# Nanobody recognition of limonene-1,2-epoxide hydrolase

The target, limonene-1,2-epoxide hydrolase from Sphingomonadaceae: MDNKAVVTAFIDAWNELDWTTIESLLAEDIAYQNMPWEPYHGREAVMESLKSLGVEESDWITHNQIGEGDLVINERTDRVRMNGVWKSVKLMGIFRLRDGLICEWREYFDPGELAHDIPPPEHAR

The starting nanobody, numbered sequentially rather than by an antibody scheme: QVQLQESGGGLVQAGGSLRLSCAASGNGFGINPPGWYRQAPGKEREFVAAIDRSGVAYYADSVKGRFTISRDNAKNTVYLQMNSLKPEDTAVYYCASNFGGYWGQGTQVTVSS

Backbone model:
């Protein structure tokens, strides 16, 4: 599976909240960072951080994705429901892969977008 | 479940200072960065500042150098020190956690000229 396909599978797993698949695509020594804040190191700590968000539904939309060598970069709109309320953020994601696993994951976004609730996406229940 | 309660708002002259507090009940803020947002009359709510569990802070450009966010993890409390206040800082200030999943009721800050 090429590196772009690994990242696509990762995004798809997020949209299903498939924690087993999400975890299986992370390297043991992964660094996960929401810029500009400090990264989480290690697969266990990263999974704890992700699960602690309390996401109830996920709708991550990839607009553009490119890959070269061990890097995959995508432009997304991530919509998530937390505590019964939908949020949306536009972001750029950078993924570095090693042996088909994500070993670095950085996300760049504007926290100001979190100030607003959005209506449920058309597919939401 | 977390409940957030802001305090410390009030009326202050331009150039003055205020310190806001946000106390989290229940399980506290968790591992994701809590922060402050504000809403001025007739405007949309906007980001002010957020701080991660290690104390790394991020600020909106409009408040950099004047506002300082800090936290006391033992007290489950986040603070916003607001110095050199301007009339355009007048707003209801909200504490938020979990990337905007939980919000407090807000505290009014009014800066008179």
């Amino acid at each position: 599976m090429d590196n772009k396909a690994v990242v696509t599978a990762f995004i798809d797993a997020w949209n299903e909240l498939d924690w087993t698949t999400i975890e299986s695509l992370l390297a043991e020594d992964i660094a996960y960072q929401n810029m500009p804040w400090e990264p989480y190191h290690g697969r266990e700590a990263v999974m704890e951080s992700l699960k602690s968000l309390g996401v109830e539904e996920s709708d991550w939309i990839t607009h553009n994705q490119i890959g070269e060598g061990d890097l995959v970069i995508n432009e997304r709109t991530d919509r998530v429901r937390m505590n019964g309320v939908w949020k949306s953020v536009k972001l750029m994601g950078i993924f570095r892969l090693r042996d088909g696993l994500i070993c670095e994951w950085r996300e760049y976004f504007d926290p100001g977008e979190l100030a607003h609730d959005i209506p449920p996406p058309e597919h939401a229940r | 479940q977390v409940q957030l309660q802001e305090s410390g708002g009030g009326l202050v002259q331009a150039g003055g200072s205020l310190r806001l507090s946000c106390a989290a009940s229940g399980n506290g803020f968790g591992i994701n960065p809590p922060g402050w947002y504000r809403q001025a009359p007739g405007k949309e709510r906007e980001f002010v500042a957020a701080i991660d569990r290690s104390g790394v802070a991020y600020y909106a450009d409009s408040v950099k150098g004047r506002f300082t966010i800090s936290r006391d993890n033992a007290k489950n409390t986040v603070y916003l020190q607001m110095n050199s206040l301007k009339p355009e800082d007048t707003a209801v200030y909200y504490c938020a956690s979990n990337f905007g999943g939980y919000w407090g009721q807000g505290t009014q800050v009014t800066v008179s000229s």

Every structure and outcome here reflects a prediction of the interface, not a laboratory measurement.

## 1. D52E

Asp52, in the binder's CDR2, lay against target Trp37 and hydrogen-bonded to the backbone of Glu38. The D52E mutant was predicted to lose much affinity, so the starting design remained the template. Glutamate kept those contacts but pressed close to the like-charged Glu38, and binder Val56 lost its backbone bond to target Trp37. The longer acid probably fitted this loop poorly.

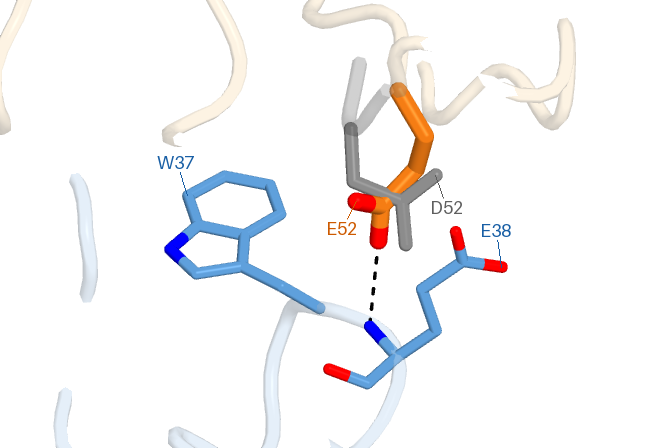
D52E beside target Trp37 and Glu38, with the old side chain gray, the new one orange and target residues blue. These views use one predicted model apiece and draw its polar contacts as dashes; some don't hold up in repeat predictions, and the text doesn't count them.

## 2. I31N+N32G

In CDR1, Ile31 rested on target Tyr40 and Ser49, its backbone bonded to Tyr40, while Asn32 touched target Leu53. I31N+N32G tightened the predicted grip, and this mutant became the template. Asn31 preserved the old contacts and added a hydrogen bond to target Ser52; Gly32 only grazed Tyr40. An amide may suit this serine-bearing helix, although the effects of the two changes could not be separated.

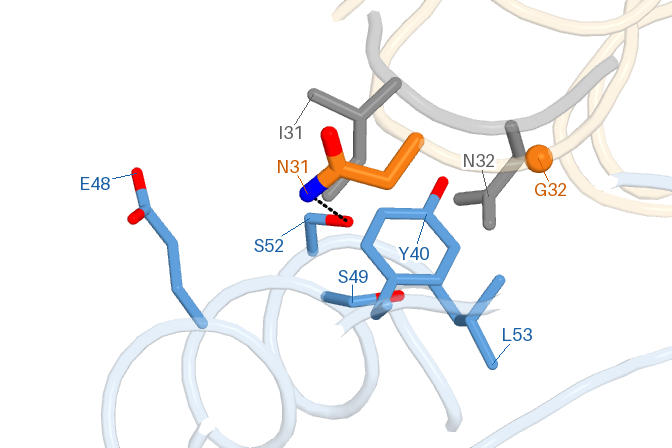
I31N+N32G near target Tyr40, Ser49, Ser52 and Leu53.

## 3. N31Q+I51M

This mutant lengthened binder Asn31, which met target Tyr40, Ser49 and Ser52, and replaced CDR2 Ile51, which brushed target Trp37. According to the model, N31Q+I51M probably lowered affinity sharply. No reliable pose emerged, leaving no contacts from which to assign the loss to either change.

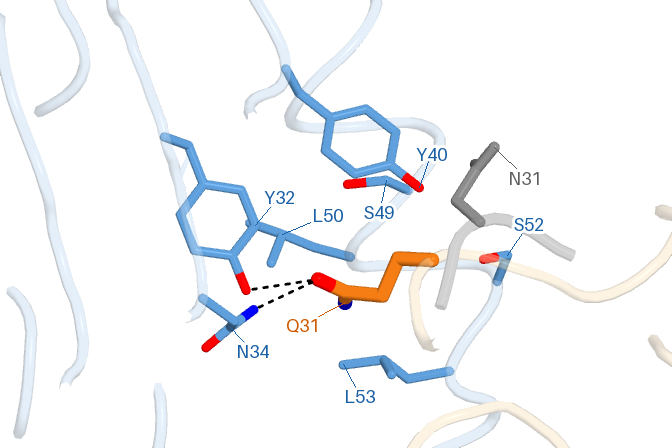
N31Q near target Tyr40, Ser49 and Ser52.

## 4. F99L

Phe99 of CDR3 occupied a hydrophobic patch formed by target Leu53, Phe109 and Leu114. With F99L in place, the binder appeared in the model to fall far short of the template. Leu99 kept both leucines and reached target Trp37 but lost Phe109, while binder Asn31 shifted and gave up its bond to target Ser52. In this background, the smaller side chain may have unsettled the neighboring CDR1.

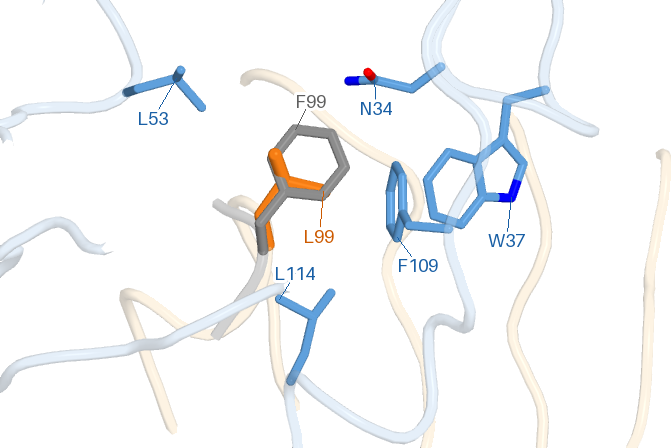
F99L among target Trp37, Leu53, Phe109 and Leu114.

## 5. N98G+G100A

In CDR3, Asn98 touched target Leu53 and bonded to its backbone, whereas Gly100 skimmed target Lys87 and Leu114. Checked in silico, N98G+G100A looked like a major downgrade. Ala100 gained a backbone bond to Lys87 and contact with Leu114, but Gly98 held nothing steadily, and binder Tyr37 lost its bond to target Pro111. Removing the asparagine anchor plausibly outweighed the gains, though neither change was tested alone.

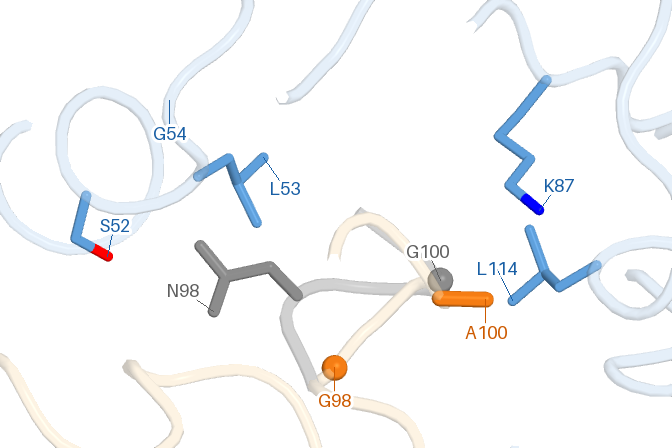
N98G+G100A near target Leu53, Lys87 and Leu114.

## 6. A50S+N98G+G100M

Binder Ala50 sat against target Trp37, Asn98 held the Leu53 backbone, and Gly100 lay at the edge of Lys87 and Leu114. The A50S+N98G+G100M mutant was predicted to bind far more weakly. It could not be placed with confidence. Polarity beside the tryptophan, the missing amide or bulk at position 100 could each have contributed.

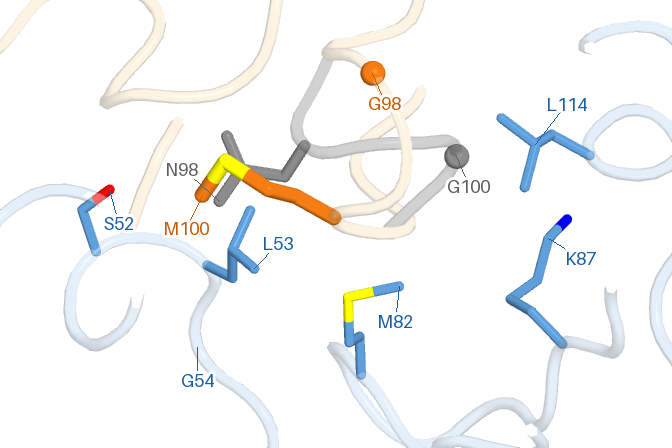
G100M and N98G laid onto the template's pose, near target Leu53, Met82, Lys87 and Leu114.

## 7. I51M

Binder Ile51 had only glancing contact with target Trp37. I51M on its own greatly loosened the predicted grip. Again no dependable pose was found, so this change could have sufficed for the loss in mutant 3. So faint a contact did not explain the result; the branched isoleucine may support CDR2 from within the nanobody.

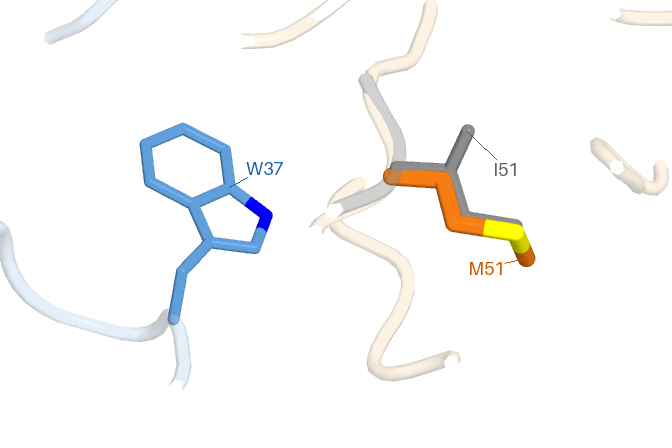
I51M laid onto the template's pose, beside target Trp37.

## 8. G100P

Gly100 of CDR3 scarcely reached target Lys87 and Leu114. The model indicated that G100P probably cut affinity severely. It offered no trustworthy arrangement of the complex. Proline restricts the backbone and removes its amide hydrogen, either of which might have disturbed a loop built around glycine.

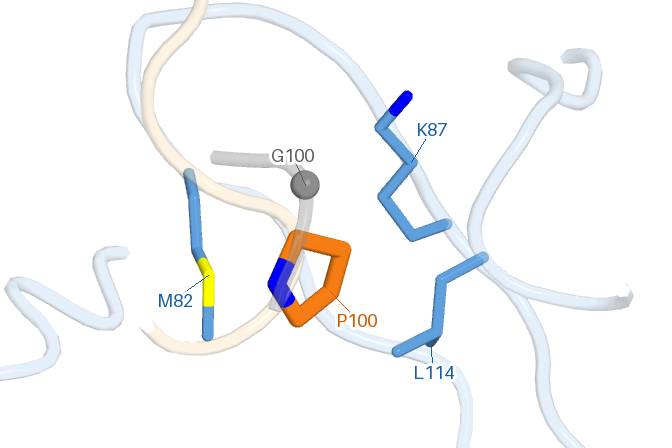
G100P near target Met82, Lys87 and Leu114.

## 9. Y58L

Tyr58 of CDR2 lay across target Pro36, Trp37 and Pro111. With Y58L in place, the modelled binder appeared to outbind the template, and replaced it. Leu58 retained Trp37 and Pro111, while binder Ala50 and Val56 lost contact with target Trp37 and Glu38, respectively. The contacts did not account for the gain, but a compact aliphatic group may sit more comfortably among these rings.

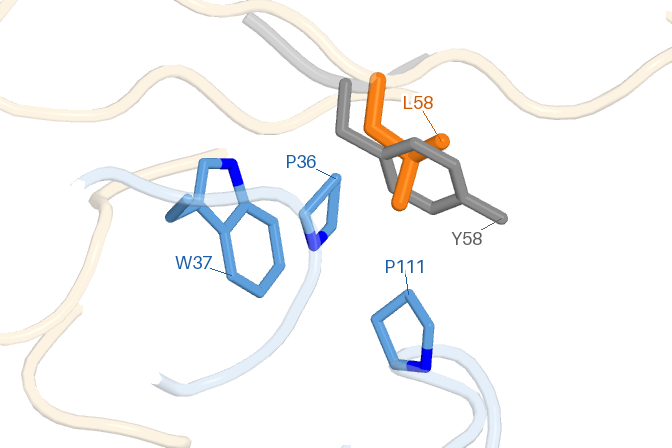
Y58L against target Pro36, Trp37 and Pro111.

## 10. G28A

Gly28 of CDR1 made no lasting contact with the target. In silico, G28A looked like a wash, and the template was kept. Ala28 also stayed clear of the target, so its methyl group presumably had nothing to engage.

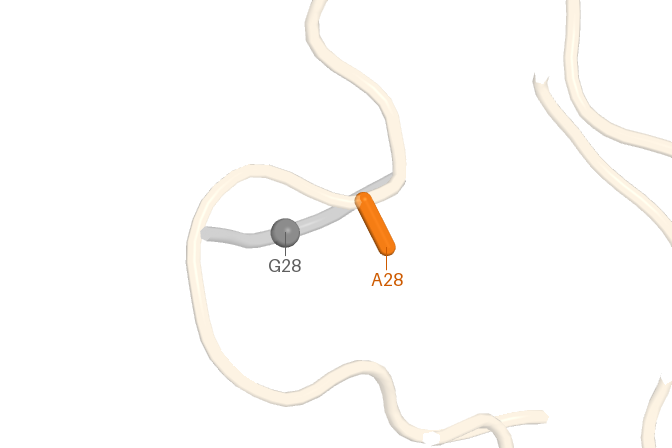
G28A, with no target residue close enough to be drawn.

## 11. N31D

In the current template, binder Asn31 hydrogen-bonded to target Ser52. The N31D mutant was predicted to keep about the same affinity and was not adopted. Asp31 instead touched and bonded to target Tyr40 and Ser49. The carboxylate seemed to trade one hydroxyl partner for others without net benefit.

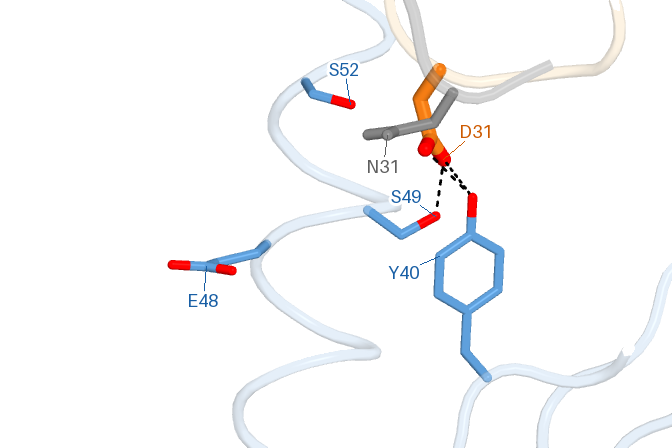
N31D near target Tyr40, Ser49 and Ser52.

## 12. N31R+D52N+N98K

Binder Asn31 bonded to target Ser52, and Asn98 to the backbone of Leu53. Binder Asp52 touched target Trp37 and bonded to the Glu38 backbone, despite their like charges. N31R+D52N+N98K left the predicted grip much looser. No credible pose remained. Long cationic side chains may have been unable to replace the short amides, and any effect of neutralizing Asp52 was obscured.

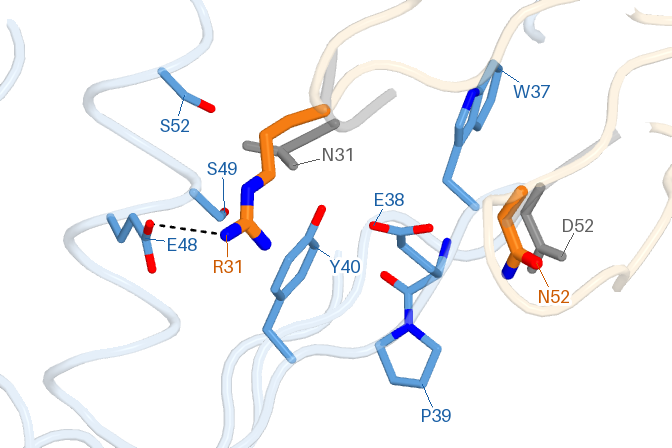
N31R and D52N near target Trp37, Glu38, Tyr40 and Ser52.

## 13. N31L

This change removed the amide through which binder Asn31 bonded to target Ser52. By the model's estimate, N31L probably left affinity about the same, and the template stood. Leu31 nestled against target Tyr40, Ser49, Leu50 and Leu53. Nonpolar packing apparently compensated for the hydrogen bond, suggesting that this site accepted either chemistry.

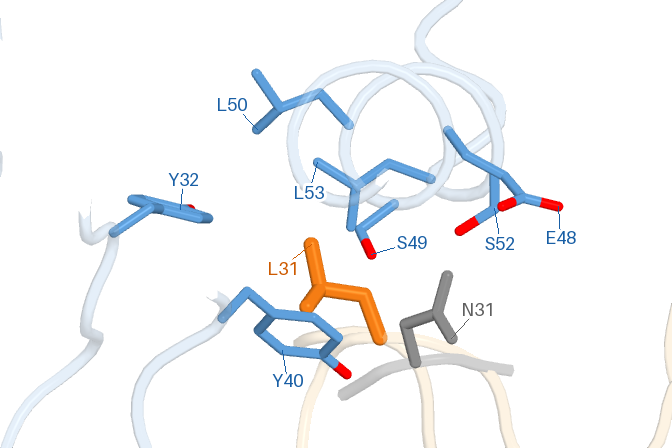
N31L among target Tyr40, Ser49, Leu50 and Leu53.

## 14. D52E+Y102F

Binder Asp52 adjoined target Trp37 and Glu38, and Tyr102 of CDR3 leaned on target Asn83. With D52E+Y102F in place, the binder appeared to trail the template badly in predicted affinity. Glu52 again crowded Glu38, Phe102 let go of Asn83, and framework Arg45 and Phe47 lost their hold on target Ala115 and Pro111, respectively. Given mutant 1, glutamate was the likelier cause, though the missing hydroxyl may have added to it.

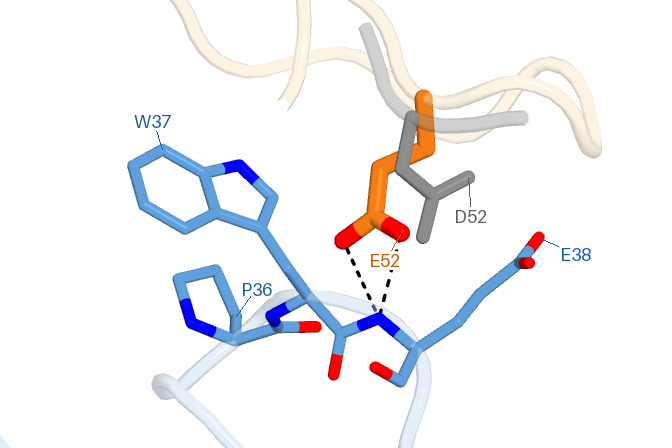
D52E beside target Pro36, Trp37 and Glu38.

## 15. Y102W

Binder Tyr102 rested on the target loop at Asn83. Evaluated computationally, Y102W looked about even with the template, which was retained. Trp102 made only faint contact with Asn83, suggesting a peripheral site where a larger ring brought nothing useful.

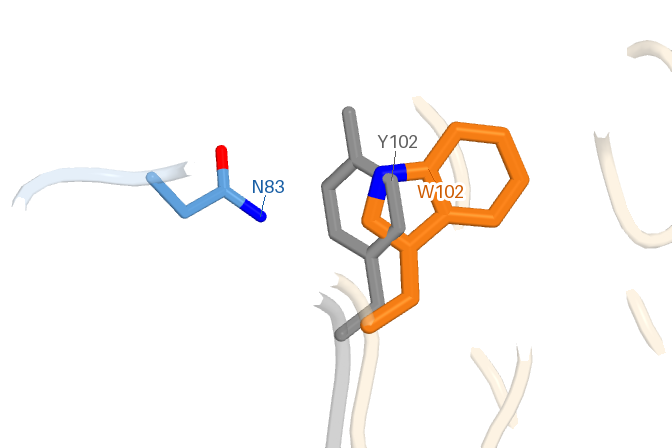
Y102W beside target Asn83.

## 16. P34T+F99L+G101T

Pro34 of CDR1 had no stable target contact. Binder Phe99 touched target Asn34, Leu53, Phe109 and Leu114, and the backbone of Gly101 bonded to target Asn83. The P34T+F99L+G101T mutant was predicted to gain affinity and became the template.

Thr34 stayed off the target, and Leu99 kept only Leu53 and Leu114. Thr101 preserved the Asn83 bond while packing against Leu53 and bonding to its backbone, a bond that binder Asn98 relinquished. Binder Gly32 also gained a backbone bond to target Tyr40. Threonine's methyl and hydroxyl offered a plausible explanation, but no mutant isolated them. Since F99L alone had fared poorly in an earlier template, its effect probably depended on its surroundings.

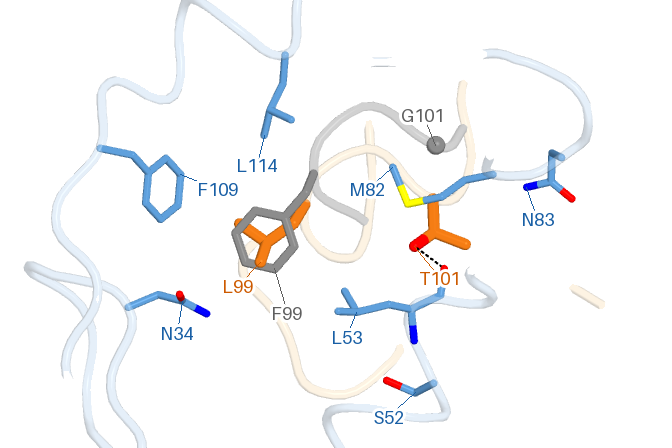
F99L and G101T near target Leu53, Asn83, Phe109 and Leu114.

## 17. I51W+L58Y+Y102S

Binder Ile51 grazed target Trp37, Leu58 now touched Pro36, Trp37 and Pro111, and Tyr102 met Asn83. I51W+L58Y+Y102S markedly weakened the predicted grip. The complex had no well-defined pose. The result was consistent with the earlier sensitivity of position 51 and the preference for leucine at 58, but the changes could not be judged separately.

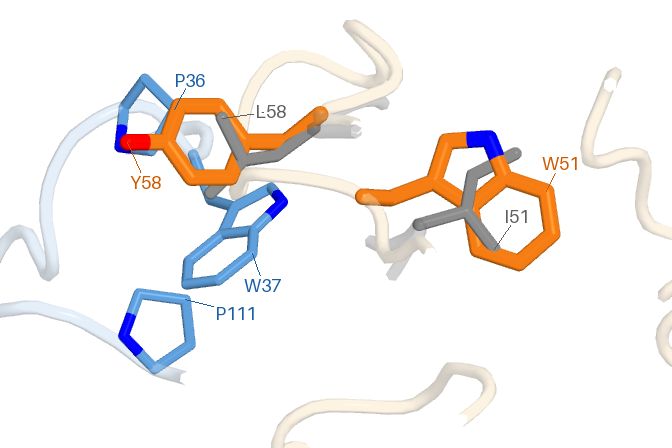
L58Y and I51W laid onto the template's pose, near target Pro36, Trp37 and Pro111.

## 18. S54T+N98Y

Ser54 of CDR2 touched target Glu38, and binder Asn98 now bonded to both the side chain and backbone of target Ser52. According to the model, S54T+N98Y probably reduced affinity substantially. Thr54 kept its contact, whereas Tyr98 abandoned Ser52 to bond to target Asn34 and lie against Leu53. Binder Gly32 and Val56 lost their backbone bonds to target Tyr40 and Trp37. The bulky ring may have displaced the loops, although a role for S54T was not excluded.

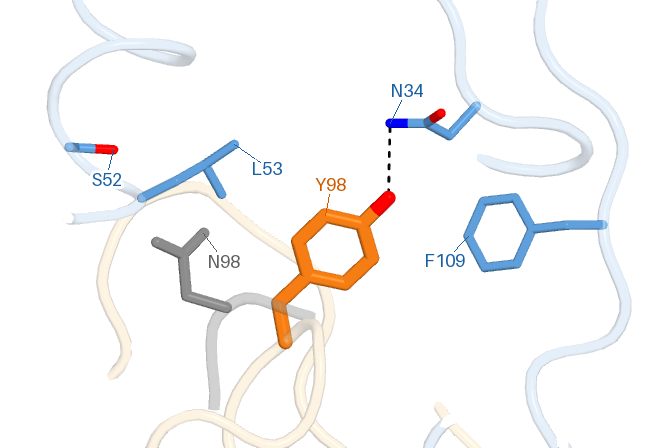
N98Y near target Asn34, Ser52, Leu53 and Phe109.

## The resulting design and the target's preferences

The best design was mutant 16, carrying I31N+N32G+P34T+Y58L+F99L+G101T. It had a confidently modelled interface and was predicted to bind far better than the starting nanobody.

Its sequence: QVQLQESGGGLVQAGGSLRLSCAASGNGFGNGPTGWYRQAPGKEREFVAAIDRSGVALYADSVKGRFTISRDNAKNTVYLQMNSLKPEDTAVYYCASNLGTYWGQGTQVTVSS

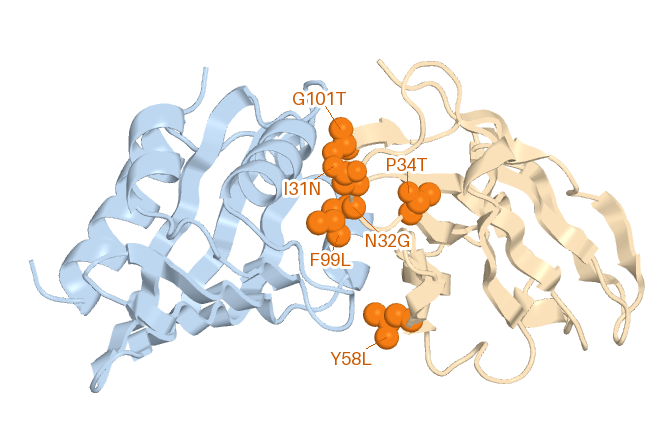
The final complex, with the target pale blue, the binder pale orange and side chains that differ from the start shown as orange spheres.

The predictions favored close packing around target Trp37 by binder Pro33, Ala50, Asp52, Val56 and Leu58, with the short acid preferred to glutamate at 52 and leucine to tyrosine at 58. CDR1 held target Tyr40 through its backbone, and position 31 accepted asparagine, aspartate or leucine about equally. Framework Tyr37, Glu44, Arg45 and Phe47 covered the target from Pro111 to His116 and were never varied.

In CDR3, the favored arrangement placed a short amide at 98 beside target Ser52, a hydrophobic residue at 99 against Leu53 and Leu114, glycine at 100, and threonine at 101 bridging Leu53 and Asn83. Leucine at 99 was favored only alongside Thr34 and Thr101, while tyrosine and tryptophan served comparably at 102.

The predictions argued against methionine at binder position 51, glutamate at 52 and proline at 100. Every mutant that replaced Ile51, Asn98 or Gly100 fared much worse, though usually with other changes present, so these residues appeared safest left alone.